Target, an NADH-dependent flavin reductase from Actinomycetes: MIELPAQEVGPDQLRAAFGCFPSGVTAVCAMVDGEPTGMAASSFTSVSMDPALVSICIQNSSRTWRQLRSLLRLGVSVLASGQDPDCRNLARPAGDRFQDVPWGQNADGSVFIEGAAAWLNCGIHTVVPAGDHAIVLLRVHELWCDAAVEPLVFHGSKFRTLAIA

Starting binder, a nanobody: QVQLVESGGGLVQAGGSLRLSCAASGFTARIHYAHWYRQAPGKEREWVAAISIRRGSTHYADSVKGRFTISRDNAKNTVYLQMNSLKPEDTAVYYCNVLAFTEDHRIERYWGQGTQVTVSA

This is the structural model for those sequences.
């Protein structure tokens, strides 16, 4: 076994190490005061089959999350290959994040991104404080998926697509 | 006033073929996905095949893979299911389902009335 030298745990080293782990990309969206609101998240994880739970990790400082966290239903879209522009629009710091994003809403106010690989209609199950973030457990109430749709991947701080191994 | 009308069902002997059609009318919404489902008597509805209208990608349940082909004709607003090498266990009512985004940003799912397929031994 080869031991690596100990290094101090700093933000740059953490970002580098975390960037080594590839992730999917989700959009978490809902109607707020008659307007679509949402954010991108790459920390999505499946958690439980019964009850059906997924998790996302959200910065405590997120203004978007402060708008979403009181809502009954949140739409989670698992973004597809080629939807990196939608993800970038949802991450804009100002302006209308949905202007160029194809979206639709359910009657319960959950919002979904057209063309996504999957849609999960979720409610907040539990919010767990976790340092400068919270782990948000979401109960999945309804879902739709299209397994043929290739996912959007986030790795090395870049959007990527899958290649056949 | 969106309507889906399935047609093309009927009685066929094992090993035969049928082509189902699902014609959409009254559409002001963008269809993004179309599916075929089937339901045999006394059983739960099961998914059979799907097509992305926008992308053209197709998917099949394992039980029909290699025998059934889903396709679309966007000019006619119609989705097809070509069923070859039919087996008695394919006997069911076949339903078309579409998922669409409306002009006012609503997601709607529409079902047809179903068409009967009967495969005799």
């Amino acid at each position: 076994m080869i031991e690596l030298p100990a290094q101090e745990v700093g933000p740059d080293q953490l970002r580098a190490a975390f960037g080594c782990f590839p992730s999917g990309v989700t959009a978490v969206c809902a109607m707020v005061d008659g307007e679509p609101t949402g954010m991108a998240a790459s920390s999505f994880t499946s958690v439980s089959m019964d009850p059906a739970l997924v998790s996302i990790c959200i910065q405590n400082s997120s203004r978007t999350w402060r708008q979403l966290r009181s809502l009954l239903r949140l739409g989670v879209s698992v973004l597809a290959s080629g939807q990196d522009p939608d993800c970038r629009n949802l991450a804009r710091p100002a302006g209308d994040r949905f202007q160029d994003v194809p979206w639709g809403q359910n009657a319960d106010g959950s919002v979904f991104i057209e063309g996504a690989a999957a849609w999960l209609n979720c409610g907040i199950h539990t919010v767990v404080p976790a340092g400068d973030h919270a782990i948000v457990l979401l109960r999945v109430h309804e879902l739709w998926c299209d397994a043929a749709v290739e996912p959007l991947v986030f790795h090395g701080s870049k959007f990527r697509t899958l290649a056949i191994a | 006033q969106v309507q889906l009308v399935e047609s093309g069902g009927g009685l066929v002997q094992a090993g035969g073929s049928l082509r189902l059609s699902c014609a959409a009318s009254g559409f002001t919404a963008r269809i993004h996905y179309a599916h075929w489902y089937r339901q045999a008597p006394g059983k739960e509805r099961e998914w059979v095949a799907a097509i992305s209208i926008r992308r053209g990608s197709t998917h099949y349940a394992d039980s029909v893979k290699g025998r059934f082909t889903i396709s679309r004709d966007n000019a006619k607003n119609t989705v097809y299911l070509q069923m070859n090498s039919l087996k008695p266990e394919d006997t069911a009512v076949y339903y078309c389902n579409v998922l669409a985004f409306t002009e006012d940003h609503r997601i709607e799912r529409y079902w047809g009335q179903g068409t009967q397929v009967t495969v005799s031994a």

The site comprises target strand residues W103–N106, F112, A117, W119, E142 and W144–D146, with loop residues E114–A116 and A147–V149. It offers aromatic surfaces, acidic side chains and exposed backbone. Numbering is sequential along each chain and follows no antibody scheme. All structures and effects on binding described here are computed, not measured.

## Mutant 1: F101K

With F101K, predicted affinity falls sharply relative to the starting design. Binder F101, in CDR3, packs against target W103, G104, E114 and W119, whereas the lysine mutant yields no reliable complex. A flexible, charged chain is probably a poor substitute for a ring among these tryptophans, even with E114 nearby.

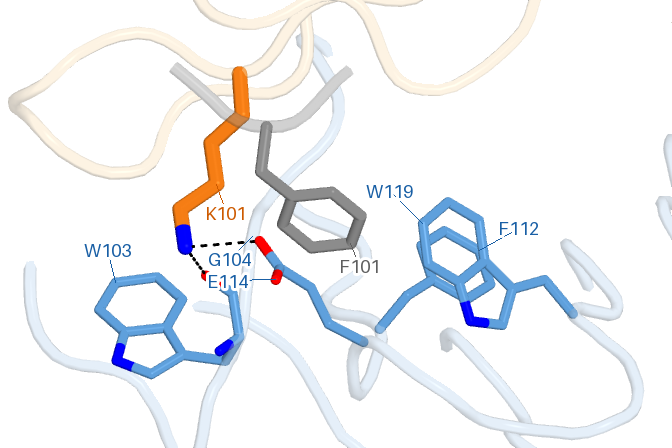
F101K beside target W103, G104, F112, E114 and W119, with the old side chain gray, the new one orange and target residues blue. Here and below, any dashes link polar atoms that lie close in one sampled model; a bond that most other predictions lack is treated as absent in the text.

## Mutant 2: L99W

The L99W mutant is predicted to bind about as strongly as the starting design, which is retained. Binder L99, in CDR3, rests on target W119, and tryptophan also reaches W144. The larger side chain fits, but its added contact brings no evident gain.

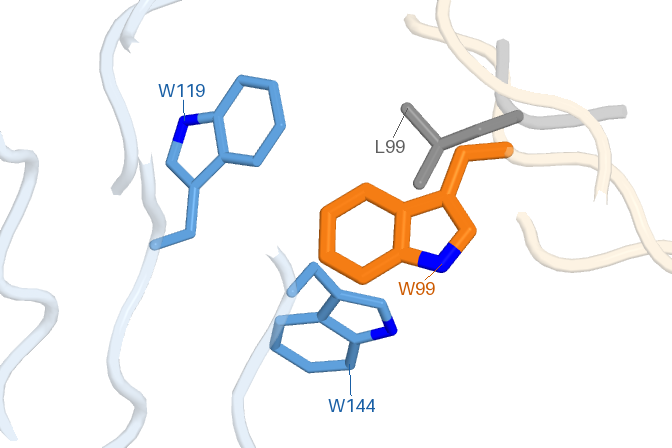
L99W with target W119 and W144.

## Mutant 3: S57M/R106M

Owing to S57M/R106M, the modelled complex weakens greatly. Binder S57 (CDR2) only grazes target A148, and binder R106 (CDR3) only grazes target Q105. The mutant cannot be placed with confidence, and these marginal contacts neither explain the loss nor single out an edit.

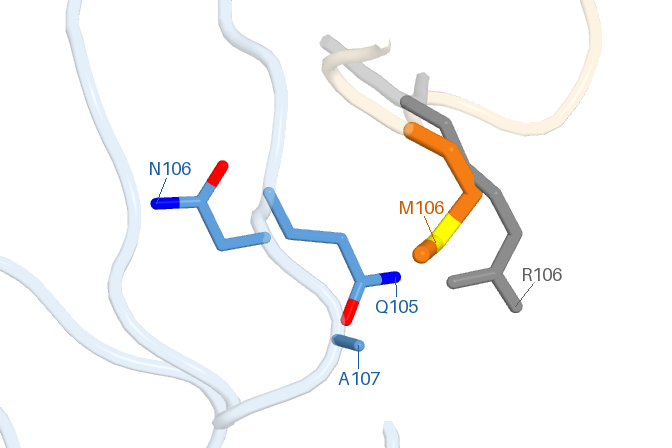
R106M with target Q105, N106 and A107.

## Mutant 4: Y33F

Y33F boosts predicted binding greatly, giving a new best design. Binder Y33, in CDR1, hydrogen-bonds to the backbone of target A116 and lies against D146; phenylalanine instead settles on W119, W144 and C145. In CDR2, S52 gains a hydrogen bond to target D146, while R55 trades its bond to the G115 backbone for packing on D146. Removing the hydroxyl appears to let the binder reseat with this ring against the tryptophans.

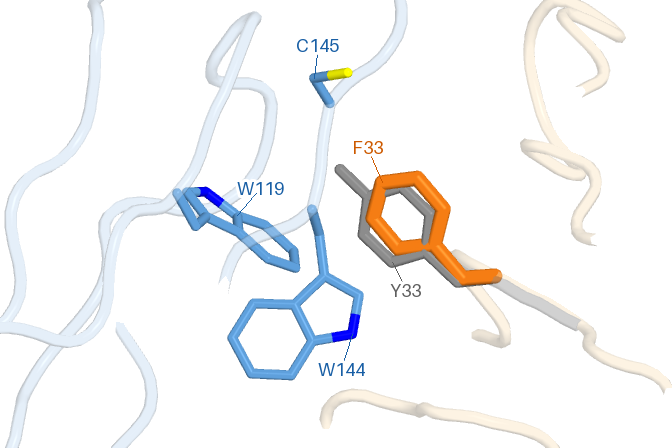
Y33F with target W119, W144 and C145, the old binder superposed on the new pose.

## Mutant 5: L99R

The L99R variant is expected to bind less tightly than the best design so far. In the reseated binder, L99 touches both target W119 and W144. Arginine exchanges these contacts for a salt bridge to target E142, and binder R30, R55 and I107 lose some packing. The ion pair apparently does not repay the lost nonpolar contact.

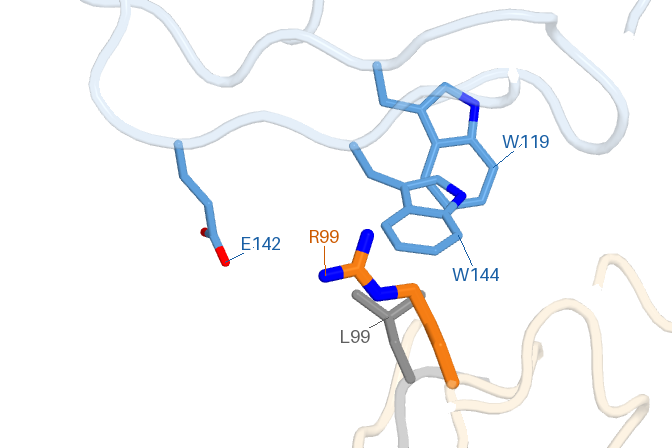
L99R with target W119, E142 and W144.

## Mutant 6: L99I

With L99I, predicted affinity worsens. Isoleucine keeps the contact with target W144 but loses W119. Since it matches leucine in size and hydrophobicity, the difference probably lies in how its shape fits these particular neighbours.

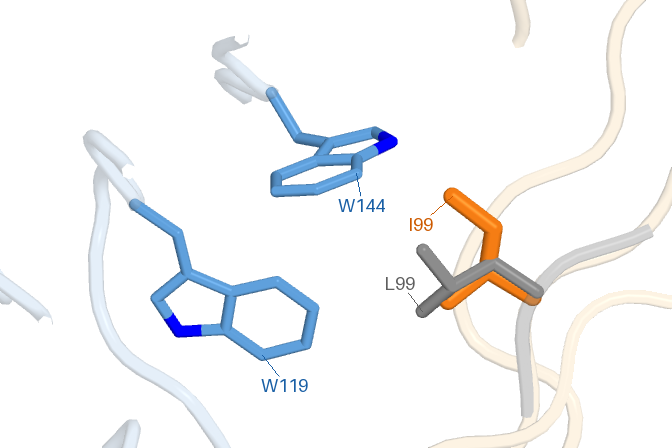
L99I with target W119 and W144.

## Mutant 7: H32Y/R55G

The H32Y/R55G mutant is predicted to bind more strongly than the best design so far, and both edits are carried forward. In CDR1, Y32 preserves the histidine's hydrogen bond to target E114 and its packing on E114 and W119. In CDR2, G55 gives up the arginine's contacts with target D146 and A148 and bonds to D146 through its backbone. Binder R54 gains hydrogen bonds to the backbone of target G115 and A116. Glycine may let the loop sit closer, but neither edit is tested alone.

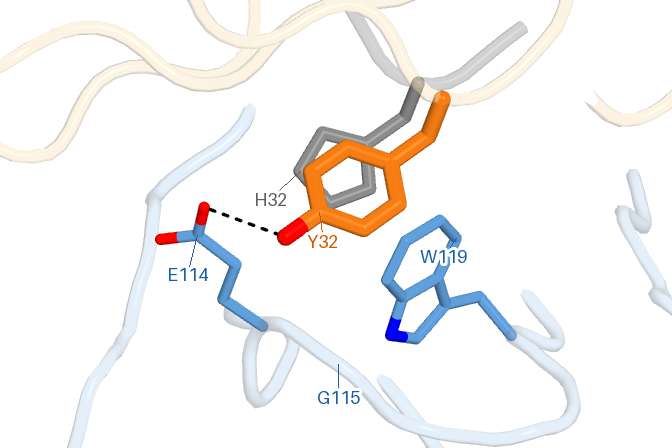
H32Y with target E114, G115 and W119.

## Mutant 8: R30Y

R30Y greatly weakens the modelled complex. Binder R30, in CDR1, lies along target E114 and forms a salt bridge with it, whereas tyrosine hardly reaches it. This glutamate seems to need a long, positively charged partner.

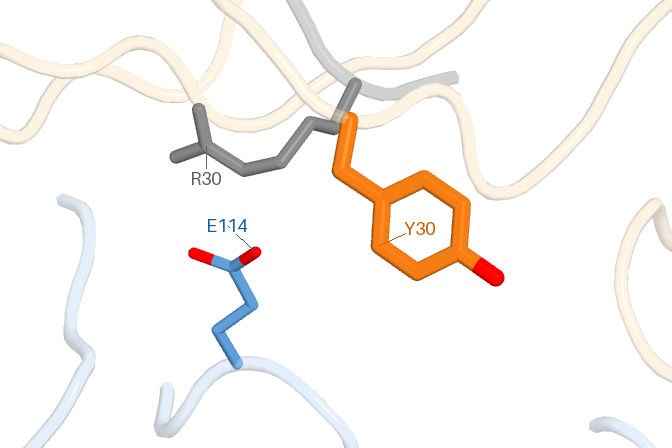
R30Y with target E114.

## Mutant 9: F33Y

F33Y boosts predicted binding and is carried forward. The restored tyrosine keeps the phenylalanine's packing on target W119, W144 and C145, extends it to D146, and hydrogen-bonds to the backbone of C145 and D146. Binder F101 loses contact with target F112. The reversal of mutant 4 suggests that the hydroxyl's value depends on the pose: with Y32 and G55 in the binder, it finds backbone partners while the ring stays on the tryptophans.

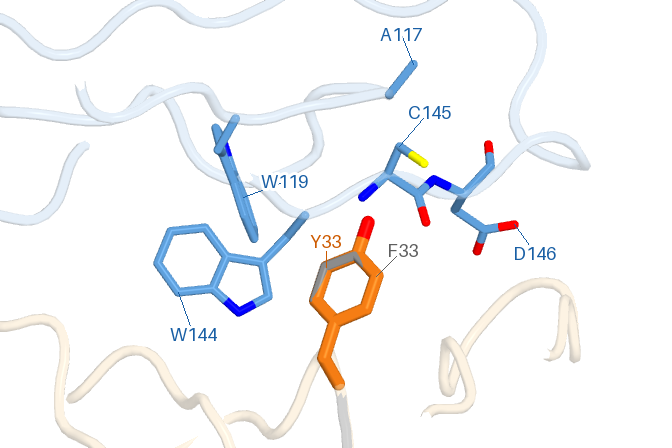
F33Y with target A117, W119, W144, C145 and D146.

## Mutant 10: S52R/I107Q

The S52R/I107Q variant is expected to bind far less tightly than the best design so far. Binder S52 hydrogen-bonds to target D146. Binder I107, in CDR3, packs along target G104, Q105, N106 and F112 and pairs its backbone with that of Q105. No dependable pose emerges for the mutant. Arginine may crowd the serine's place, or glutamine may suit the F112 surface poorly; the effects cannot be separated.

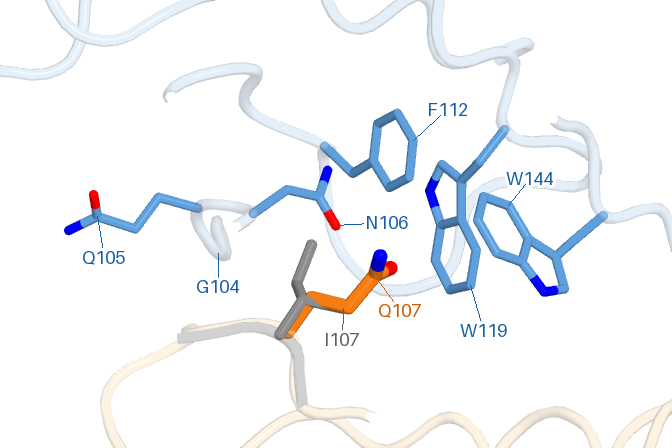
I107Q with target G104, Q105, N106, F112, W119 and W144, the variant superposed on the earlier design's pose.

## Mutant 11: H35I/S57W

With H35I/S57W, predicted affinity declines. Binder H35, in CDR1, brushes target W144, while isoleucine makes no lasting contact. Binder S57 now hydrogen-bonds to target D146, and tryptophan replaces this with packing on C145 and A147. Binder Y33 and R109 also lose packing on target D146 and W144, respectively. The lost hydrogen bond is a plausible cause, though H35I may contribute.

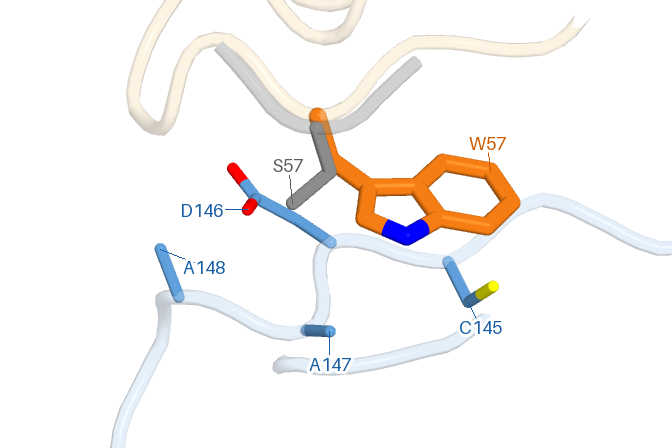
S57W with target C145, D146, A147 and A148.

## Mutant 12: R54T

The R54T mutant is predicted to bind more weakly than the best design so far. Binder R54 reaches the backbone of target G115 and A116. The shorter threonine bonds to target D146 instead, as does the backbone of binder I53, while Y33 and G55 lose their bonds to that residue. The edit seems merely to swap partners around D146 while releasing the neighbouring target loop.

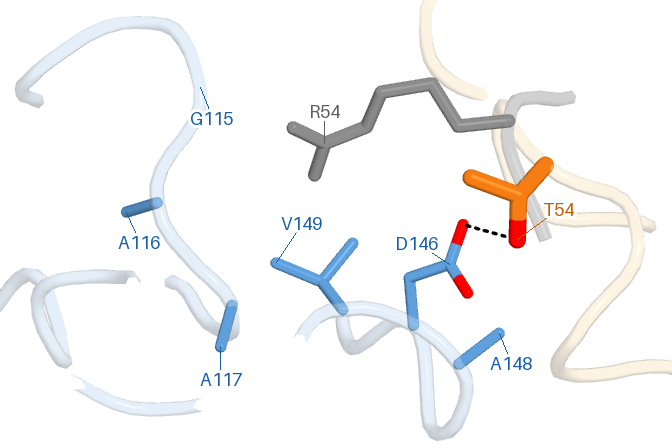
R54T with target G115, A116, A117, D146, A148 and V149.

## Mutant 13: H105W

Owing to H105W, the modelled complex weakens severely. Binder H105, in CDR3, lies against target W103, hydrogen-bonds to its backbone, and pairs main chains with target Q105. The tryptophan mutant has no trustworthy pose, perhaps because the larger ring disrupts this close fit along the strand.

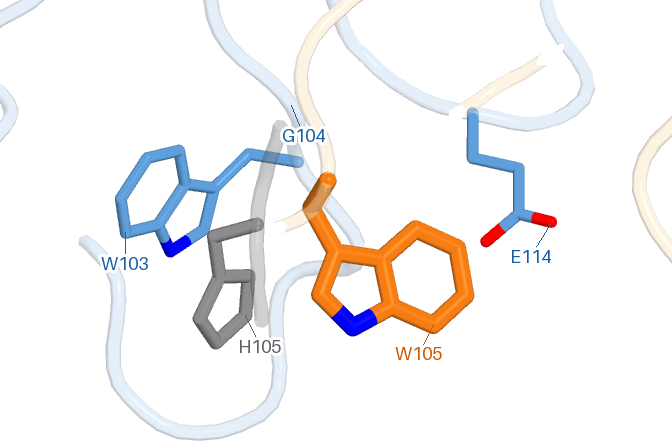
H105W with target W103, G104 and E114.

## Mutant 14: F101L

F101L reduces predicted binding sharply. Leucine retains target W103, G104 and E114 but loses W119, which binder I107 now touches. Binder Y33 also loses its hold on target D146, and R54 its bond to A116. Together with F101K, this suggests that the position needs an aromatic ring spanning W103 and W119, beyond simple hydrophobicity.

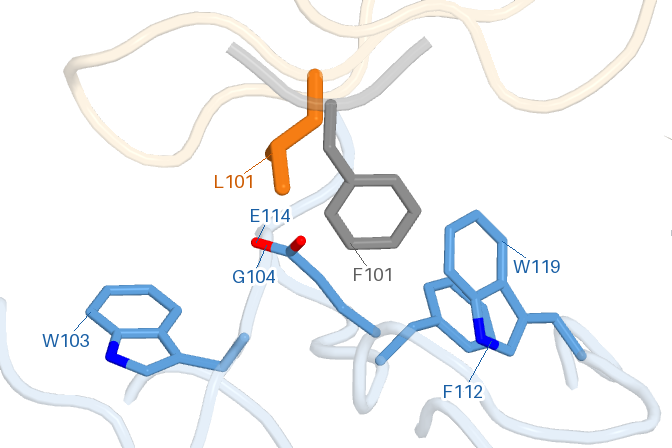
F101L with target W103, G104, F112, E114 and W119.

## Mutant 15: Y33F/I107G

The Y33F/I107G variant is expected to bind far less tightly than the best design so far. Binder F33 keeps its packing but loses the hydrogen bonds to the target C145 and D146 backbone. Binder G107 still pairs with target Q105 but gives up all packing along that strand and on F112. New contacts from binder H35, S57 and H59 do not appear to compensate. Mutant 9 shows that phenylalanine alone is plainly less favorable here, so I107G probably accounts for the further loss.

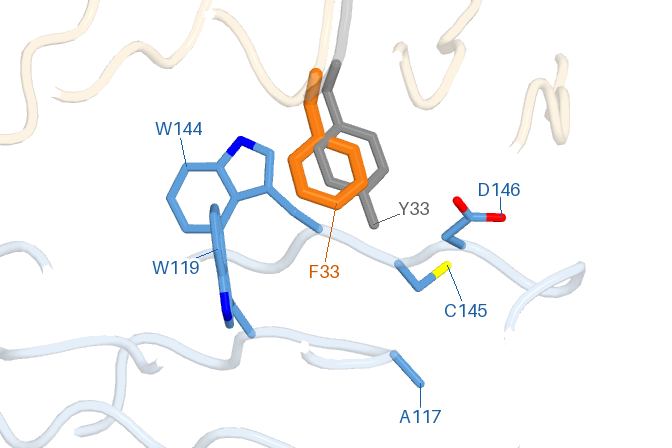
Y33F with target A117, W119, W144, C145 and D146.

## Mutant 16: Y32F/L99V

With Y32F/L99V, predicted affinity is roughly maintained, and the edits are not adopted. Binder F32 leaves target E114 and packs on W119 and W144, while V99 touches only W144. Binder Y33 loses target W119 and D146, but R54, S57 and F101 gain contacts with target V149, A148 and F112, respectively. Valine lacks the W119 contact just as isoleucine does in mutant 6, so these rearrangements may be compensating.

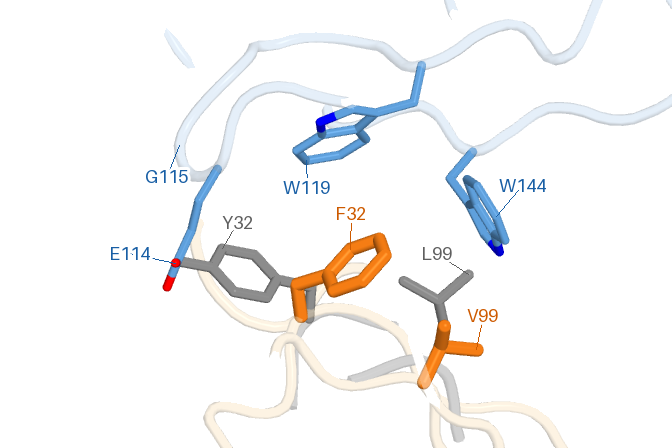
Y32F/L99V with target E114, G115, W119 and W144.

## Mutant 17: Y33W/R106M

The Y33W/R106M mutant is predicted to bind far more weakly than the best design so far. Binder W33 keeps target W144 and C145 but loses W119, D146 and the tyrosine's backbone hydrogen bonds. Binder M106 packs on target Q105, which arginine only skims. A poor fit of the bulkier ring is plausible, but R106M also appears in mutant 3 and could share responsibility.

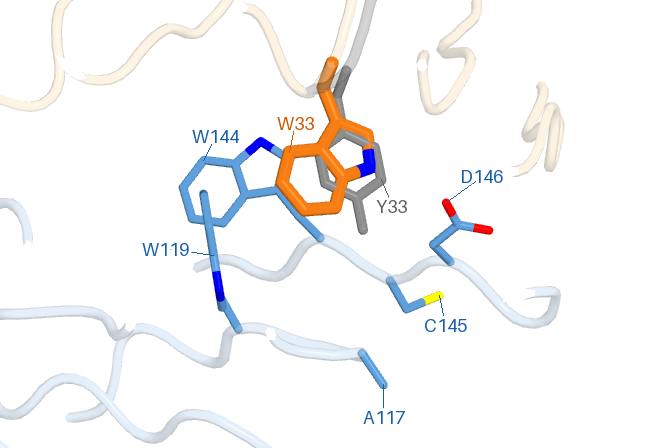
Y33W with target A117, W119, W144, C145 and D146.

## Final design

The best design overall is mutant 9: QVQLVESGGGLVQAGGSLRLSCAASGFTARIYYAHWYRQAPGKEREWVAAISIRGGSTHYADSVKGRFTISRDNAKNTVYLQMNSLKPEDTAVYYCNVLAFTEDHRIERYWGQGTQVTVSA

It differs from the start only by H32Y/R55G, since position 33 returns to tyrosine. Its interface is modelled with confidence, and its predicted binding is far stronger than that of the starting design.

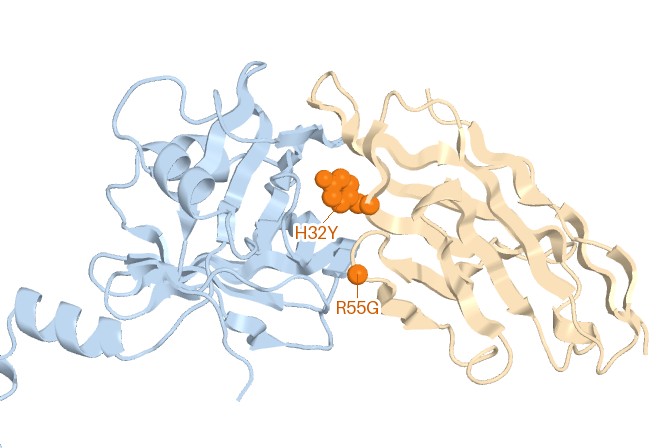
The final complex, with the target pale blue, the binder pale orange and side chains that differ from the start as orange spheres.

The predictions favor a binder that covers target W103, W119 and W144 with well-fitted rings and nonpolar chains: phenylalanine at 101, tyrosine at 32 and 33, and leucine at 99. The hydroxyl at 33 helps when the pose lets it reach the C145 and D146 backbone. Binder H105 and I107 hold the target strand around Q105, combining main-chain pairing with side-chain packing.

Around this core, the models favor arginine at binder 30 for target E114 and at 54 for the G115 and A116 backbone, while binder R109 pairs with target E142. Small binder residues, S52, G55 and S57, supply hydrogen bonds to target D146.

The predictions disfavor lysine or leucine at binder 101, arginine or a lone change to isoleucine at 99, tryptophan at 105, and loss of R30 or R54. Bulk at 33, 52 or 57, loss of I107 and methionine at 106 also appear unfavorable, although that evidence comes only from paired edits.